# Shaping a nanobody against a death-on-curing toxin

Our target is a death-on-curing family toxin from a type II toxin-antitoxin system of Gammaproteobacteria.

Target sequence: MNYVLLSVDHVIAVHDYILDTHELQGFAGGKSLDGALGRVENRLNYGLIQDVYSLAASYAAAISQARCFNDGNKRTAFQVMDLLLELNNASMDWEIESVGQKIIMLAQTKIDEEEFANWLRKEATKRSS

Starting nanobody, numbered sequentially along its chain: EVQLVESGGGLVQTGGSLRLSCTASGSNIGGMFMGWYRQVPGTQYELVAGIGRFDRLIYEDSVKGRFTISRDNAKNTLYLQMNSLKPEDTGMYYCAGYSRDRIRASWGQGTQVTVSS

This is the structural model for those sequences.
Amino acid sequence: MNYVLLSVDHVIAVHDYILDTHELQGFAGGKSLDGALGRVENRLNYGLIQDVYSLAASYAAAISQARCFNDGNKRTAFQVMDLLLELNNASMDWEIESVGQKIIMLAQTKIDEEEFANWLRKEATKRSS
Amino acid sequence: EVQLVESGGGLVQTGGSLRLSCTASGSNIGGMFMGWYRQVPGTQYELVAGIGRFDRLIYEDSVKGRFTISRDNAKNTLYLQMNSLKPEDTGMYYCAGYSRDRIRASWGQGTQVTVSS
């Protein structure tokens, strides 16, 4: 199955638009967004991503855990995940506090990528497309 | 809430040019990520060109050098100049905008571009 993916430049553009006026644009030292997104591509290439929800979870984990940006890593992870789902015709109607908490848990590795993907699938069945 | 209206689509011969416009109302586009998307046959949307909050430009590889995205904040309008058009550029083109204040993008209704051989 072919998915529409977000490029490095697209993720940076998302990060740019979620920043508050006092927050820092740009990358944290010693971190590579290319590397973080390369992990997503590797999982896709090895057949470890079987649907759009696993793909979305991989992007969210890659961005929130790699902490490539100075500010806004969790917010960027959320927004990139949401955009990816939208571009692949799997838009979600989020309950904001619930998705925020799940992103925090994912970023802290309190739940893993597969647990997060399962949660996304459950949320998707609550709303028919 | 921002509303987006596309125009400028049409039928053109291979090698021709079109200029798509996307006029916004309800909010300023200057602080947004604005993009032109075209629909992949079936169900998906592919970013053709984007311009970000800090003027970061994004182009799909197949359109680099032929398409130019720009915006005029005074007119609250996004443009896509499409030169050297090819039949594979045929499709429905949508304007979309993303901002910090909204989770969801705003999408236009689309404008058809058809490139004849």

Every structure and outcome we discuss is computed rather than measured.

## CDR2 and CDR3 around the target's Tyr17

Let's begin with R53K/R102S. The binder's Arg53, in CDR2, rests against target Tyr17 and hydrogen-bonds to the backbone of Asp16 and Leu19, while Arg102, in CDR3, has no consistent partner. Predicted affinity is lower than for the starting design, which remains the running best.

Lys53 still reaches Asp16 and Tyr17 but misses Leu19, and Ser102 only grazes target Gln79. Binder Ile103 also loses its backbone hydrogen bond to Gln79, and binder Arg100 ends up near the target's similarly charged Arg75. Lysine may bridge backbone groups less well than arginine, but either substitution could be responsible.

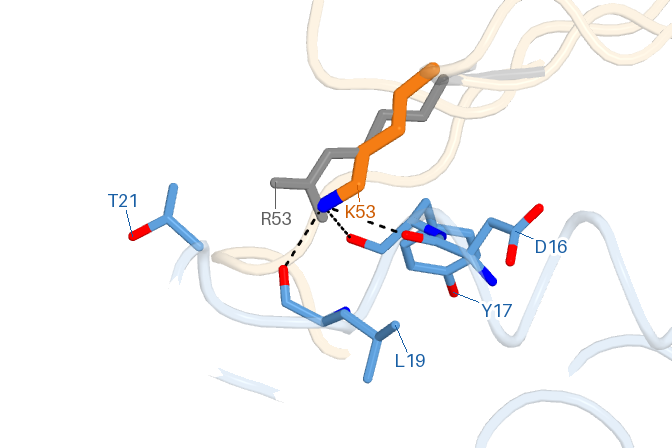
R53K, with the old side chain in gray, the new one in orange, and target Asp16, Tyr17 and Leu19 in blue. Only one of the repeated predictions is pictured each time, with dashes for its possible hydrogen bonds; the discussion ignores those that don't recur across predictions.

Next, consider F54L/R104T. In CDR2, Phe54 lies against target Asp16 and Gln25. In CDR3, Arg104 forms a salt bridge with target Asp82 and a hydrogen bond to the Met92 backbone. The pair is predicted to destabilize the complex severely, and we discard it. This candidate cannot be placed reliably on the target. Short, neutral threonine probably cannot do arginine's job, although losing the ring at 54 may matter too.

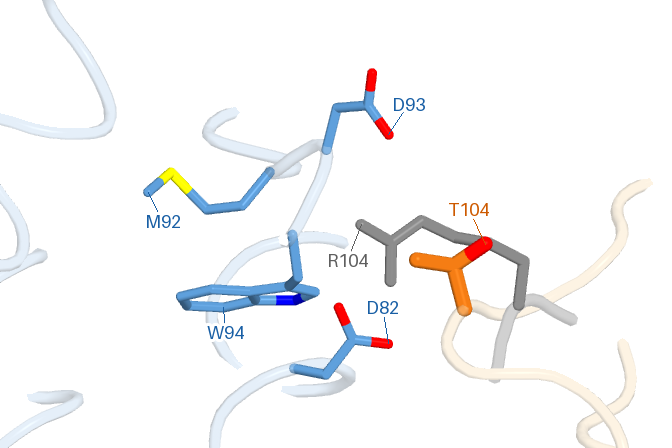
R104T beside target Asp82, Met92, Asp93 and Trp94.

What about F54W/R100H? It enlarges that same ring and replaces CDR3's Arg100, which touches target Ile18. The combination is predicted to be harmful, so we keep the starting design. Both new residues retain their predecessors' partners, leaving the decline unexplained by the contacts.

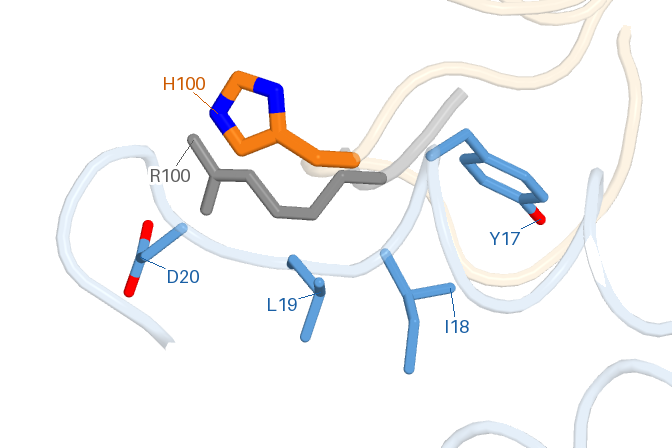
R100H alongside target residues Tyr17 through Asp20.

Y98K/R100K pairs another substitution of Arg100 with one of CDR3's Tyr98, whose ring lies against target Tyr17 and Leu83. Predicted affinity is about the same, and the running best stands.

Lys98 keeps both contacts, hydrogen-bonds to target Tyr17 and Gln79, and forms a salt bridge with Asp82. Lys100 adds one with target Asp20. But binder Arg104 trades Asp82 for Asp93, and binder Ile103 loses its backbone bond to Gln79. The gains and losses plausibly cancel, so always ask what a new salt bridge displaces.

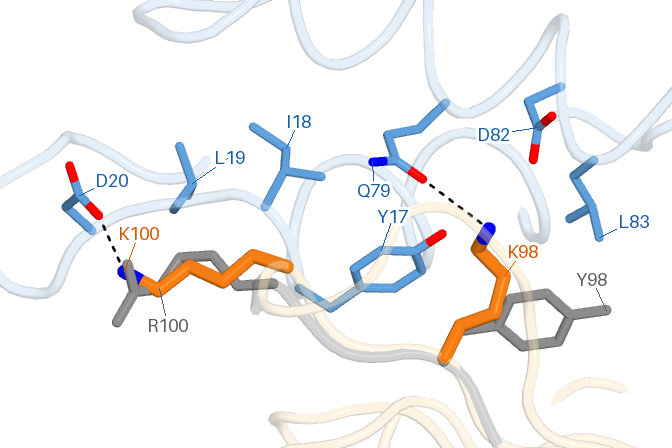
Y98K/R100K among target Tyr17, Ile18, Asp20, Gln79, Asp82 and Leu83.

Now take Y98I alone, again removing the ring that meets Tyr17 and Leu83. It is predicted to stabilize the complex, and this candidate becomes the running best.

Ile98 settles against target Val14, and the neighboring loops adjust. The backbones of binder Met32 and Arg53 gain hydrogen bonds to Tyr17. Arg53 leans on Asp16 and releases Leu19, while Phe54 loses its packing against Asp16 and Gln25. A compact hydrophobic side chain seems to suit Val14, and may give Tyr17 room to engage the other loops.

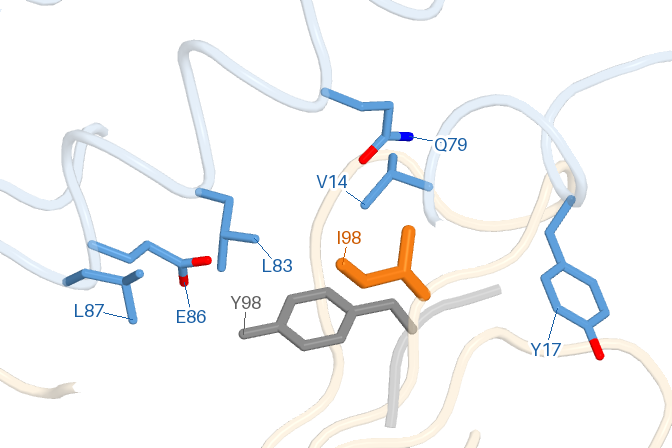
Y98I with target Val14, Tyr17, Leu83 and Leu87.

## Loop glycines and the flanks of the site

Our next candidate adds G30F/I103L to the running best. Gly30, in CDR1, only brushes target Tyr17. Ile103, in CDR3, nestles against target Phe78 and Ile96, with its backbone bonded to Gln79. The pair is predicted to be harmless but offers no gain, so we leave it behind. The contacts are unchanged, presumably because position 30 is peripheral and leucine resembles isoleucine.

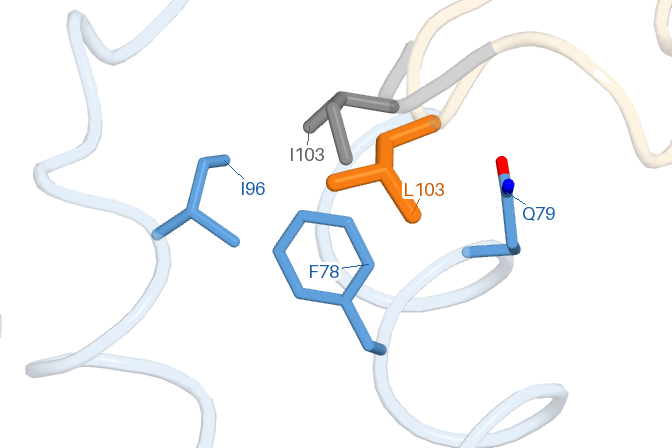
I103L next to target Phe78, Gln79 and Ile96.

With G52I, we replace a CDR2 glycine whose backbone hydrogen-bonds to target Tyr17. Predicted affinity is far lower, and glycine stays. No dependable binding arrangement emerges. A branched side chain may crowd the target helix, or the loop may need a conformation that glycine adopts more easily.

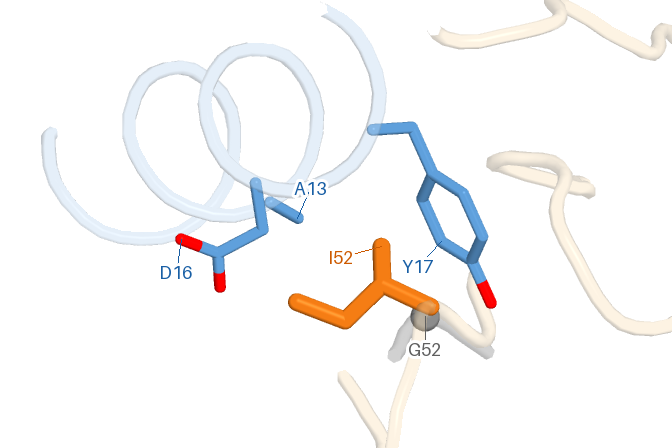
G52I laid onto the earlier design's pose, with target Ala13, Asp16 and Tyr17.

Now I58V/R100K. Ile58, in CDR2, contacts target Asp9. In the running best, Arg100 lies along target Ile18 and Asp20, forming a salt bridge with the latter. These substitutions are predicted to be very harmful, and neither is kept. We have no trustworthy complex to inspect. Since an earlier candidate tolerated Lys100, suspicion falls on the shorter side chain at 58, though that change is not isolated.

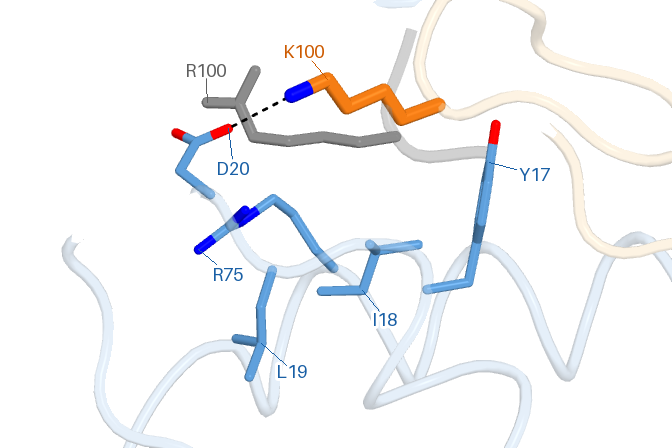
R100K near target Ile18, Asp20 and Arg75.

R56E/I98E changes CDR2's Arg56, which skims target Asp9, Ile12 and Asp16, and CDR3's Ile98, which rests on target Val14. The pair is predicted to destabilize the complex greatly, so the running best holds. The binder's placement becomes uncertain. Glutamate at 56 could repel the aspartates, and at 98 it could bury a charge without a partner, unlike the earlier lysine, which found Asp82.

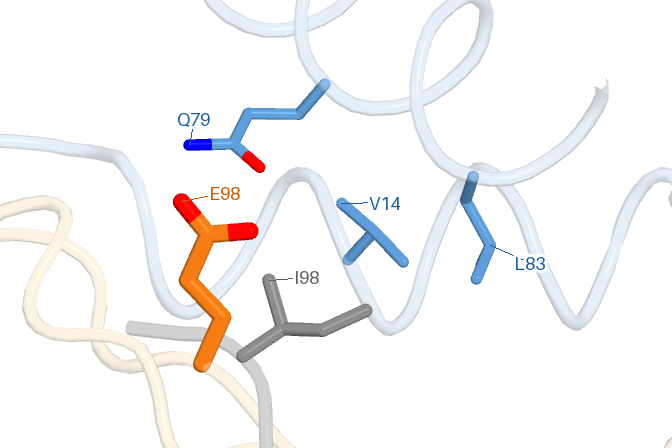
I98E superimposed on the earlier design's pose, with target Val14, Gln79 and Leu83.

I58F/R100S returns to the binder residues that touch target Asp9 on one side and Ile18 and Asp20 on the other. Predicted affinity is much lower, and we drop both substitutions. With no convincing complex, we can only infer why: phenylalanine may fit poorly at 58, and serine cannot supply the salt bridge to Asp20.

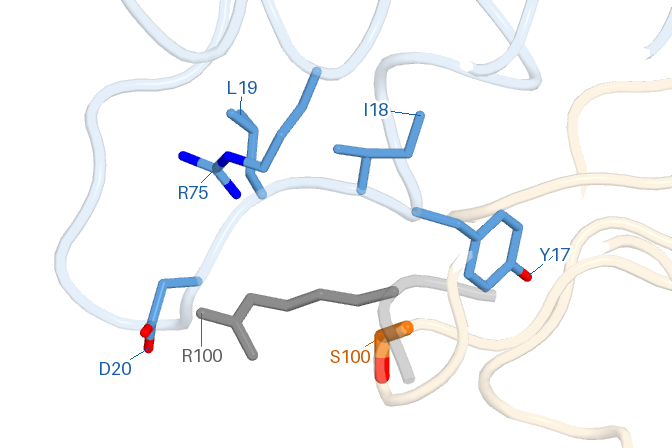
R100S overlaid on the earlier design's pose, near target Ile18, Asp20 and Arg75.

Consider G31A/I103P. Gly31, in CDR1, makes glancing contact with target Tyr17, and Ile103, you recall, meets target Phe78, Gln79 and Ile96. The pair is predicted to be helpful, and both substitutions join Y98I in the running best.

Ala31 remains at the edge of Tyr17. Pro103 gives up Phe78 but keeps Ile96 and the backbone bond to Gln79, while binder Arg104 gains packing against target Trp94. Both substitutions restrict backbone motion and may help hold their loops in a binding shape, so we cannot credit either alone.

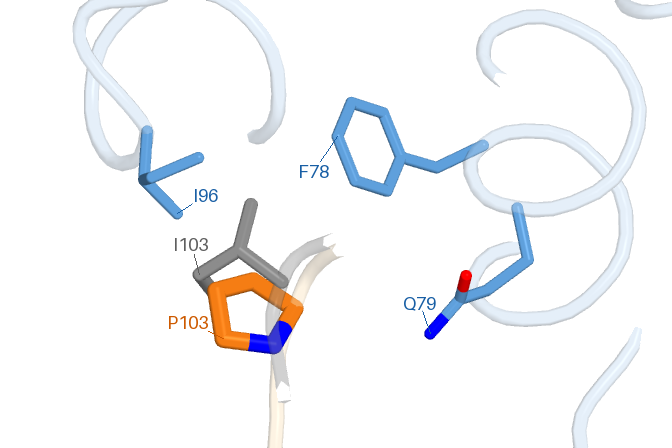
I103P facing target Phe78, Gln79 and Ile96.

## CDR1 against the target helix

F33M replaces a CDR1 ring that spans target His10, Ala13 and Tyr17. It is predicted to destabilize the complex, so Phe33 stays. Methionine holds on to Ala13 and Tyr17 but loses His10, suggesting that a broad ring covers these successive helical turns better than a flexible chain.

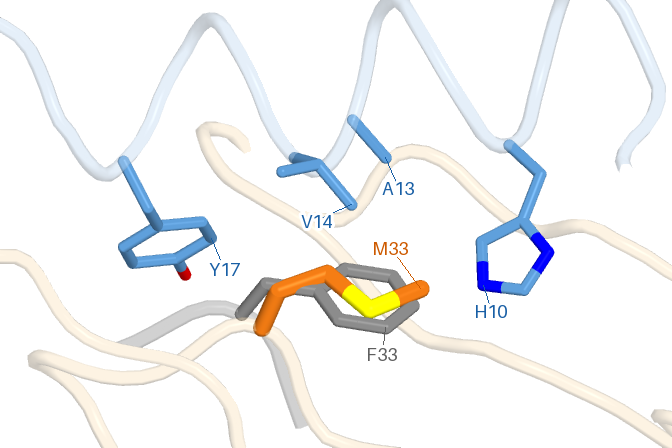
F33M against target His10, Ala13, Val14 and Tyr17.

Next door, M32Q alters a binder residue that hydrogen-bonds to target Tyr17 through its backbone. Predicted affinity is essentially unchanged, and we retain methionine. Gln32 touches Tyr17 only lightly, while binder Ser99 gains a backbone bond to target Gln79, perhaps an even exchange.

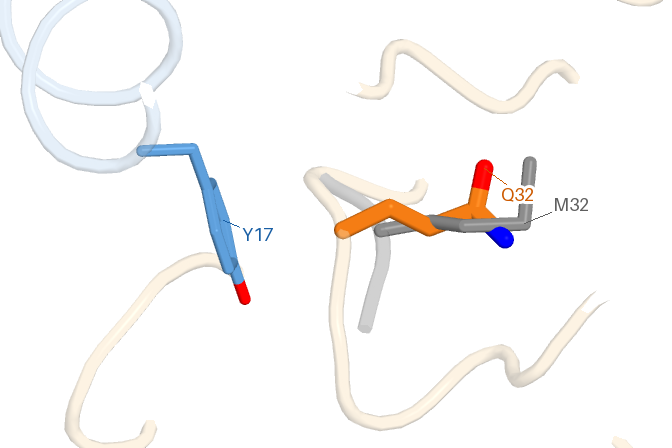
M32Q beside target Tyr17.

M32Q/R100K combines that substitution with a change to the arginine facing target Ile18 and Asp20. The pair is predicted to be harmless, without displacing the running best. Here Gln32 preserves the backbone bond, and Lys100 preserves both the packing and the salt bridge. Either long, positive side chain apparently serves at 100, which strengthens our earlier suspicion of I58V.

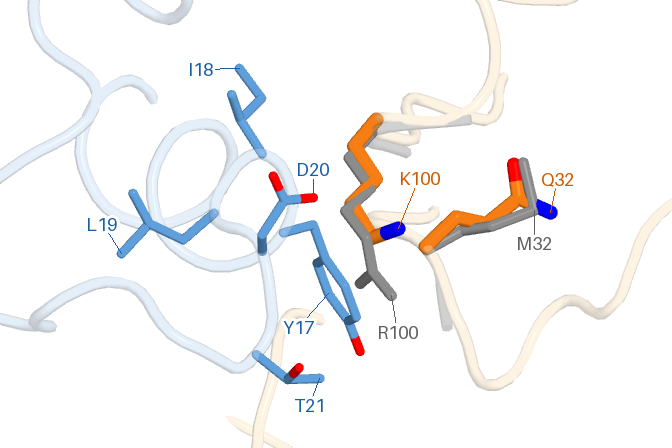
M32Q/R100K with target Tyr17, Ile18 and Asp20.

M32W puts an aromatic side chain on the same Tyr17-bonded backbone. It is predicted to be strongly harmful, and Met32 remains. Trp32 has no persistent contact with the target. Since the slimmer glutamine is tolerated, tryptophan's bulk may disturb the loop's shape.

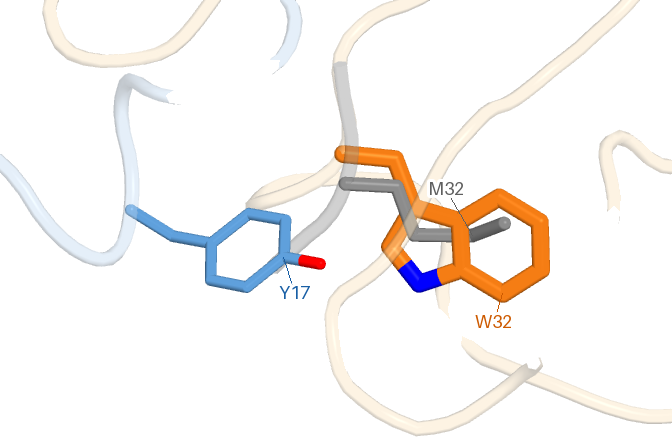
M32W shown with target Tyr17.

## The interface as a whole

The overall best design carries G31A/Y98I/I103P. Its predicted affinity is far higher than the starting nanobody's, although confidence in the modelled interface is only moderate.

Its sequence: EVQLVESGGGLVQTGGSLRLSCTASGSNIGAMFMGWYRQVPGTQYELVAGIGRFDRLIYEDSVKGRFTISRDNAKNTLYLQMNSLKPEDTGMYYCAGISRDRPRASWGQGTQVTVSS

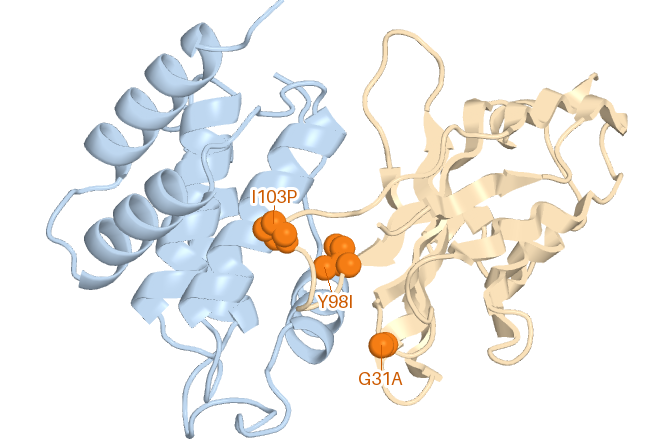
The whole complex, with the target in pale blue, the binder in pale orange and the G31A/Y98I/I103P side chains as orange spheres.

So what does this target want from a binder? Along its helix bearing Tyr17, the predictions favor an aromatic ring at binder position 33, a compact hydrophobic residue at 98, glycine at 52 and a slender side chain at 32. Paired substitutions point more tentatively to arginine at 53, isoleucine at 58, and arginine or lysine at 100, opposite target Asp20.

Near target Gln79, Asp82 and Ile96, they favor binder Pro103, tested together with Ala31 in CDR1, and probably Arg104. Framework residues Tyr37, Thr43, Gln44, Tyr45, Leu47 and Trp107 also contact the target, though no candidate tests them.

The predictions argue against bulk at binder positions 32 and 52 and, less certainly, against resizing Ile58, shortening Arg104, or placing acidic side chains at 56 and 98.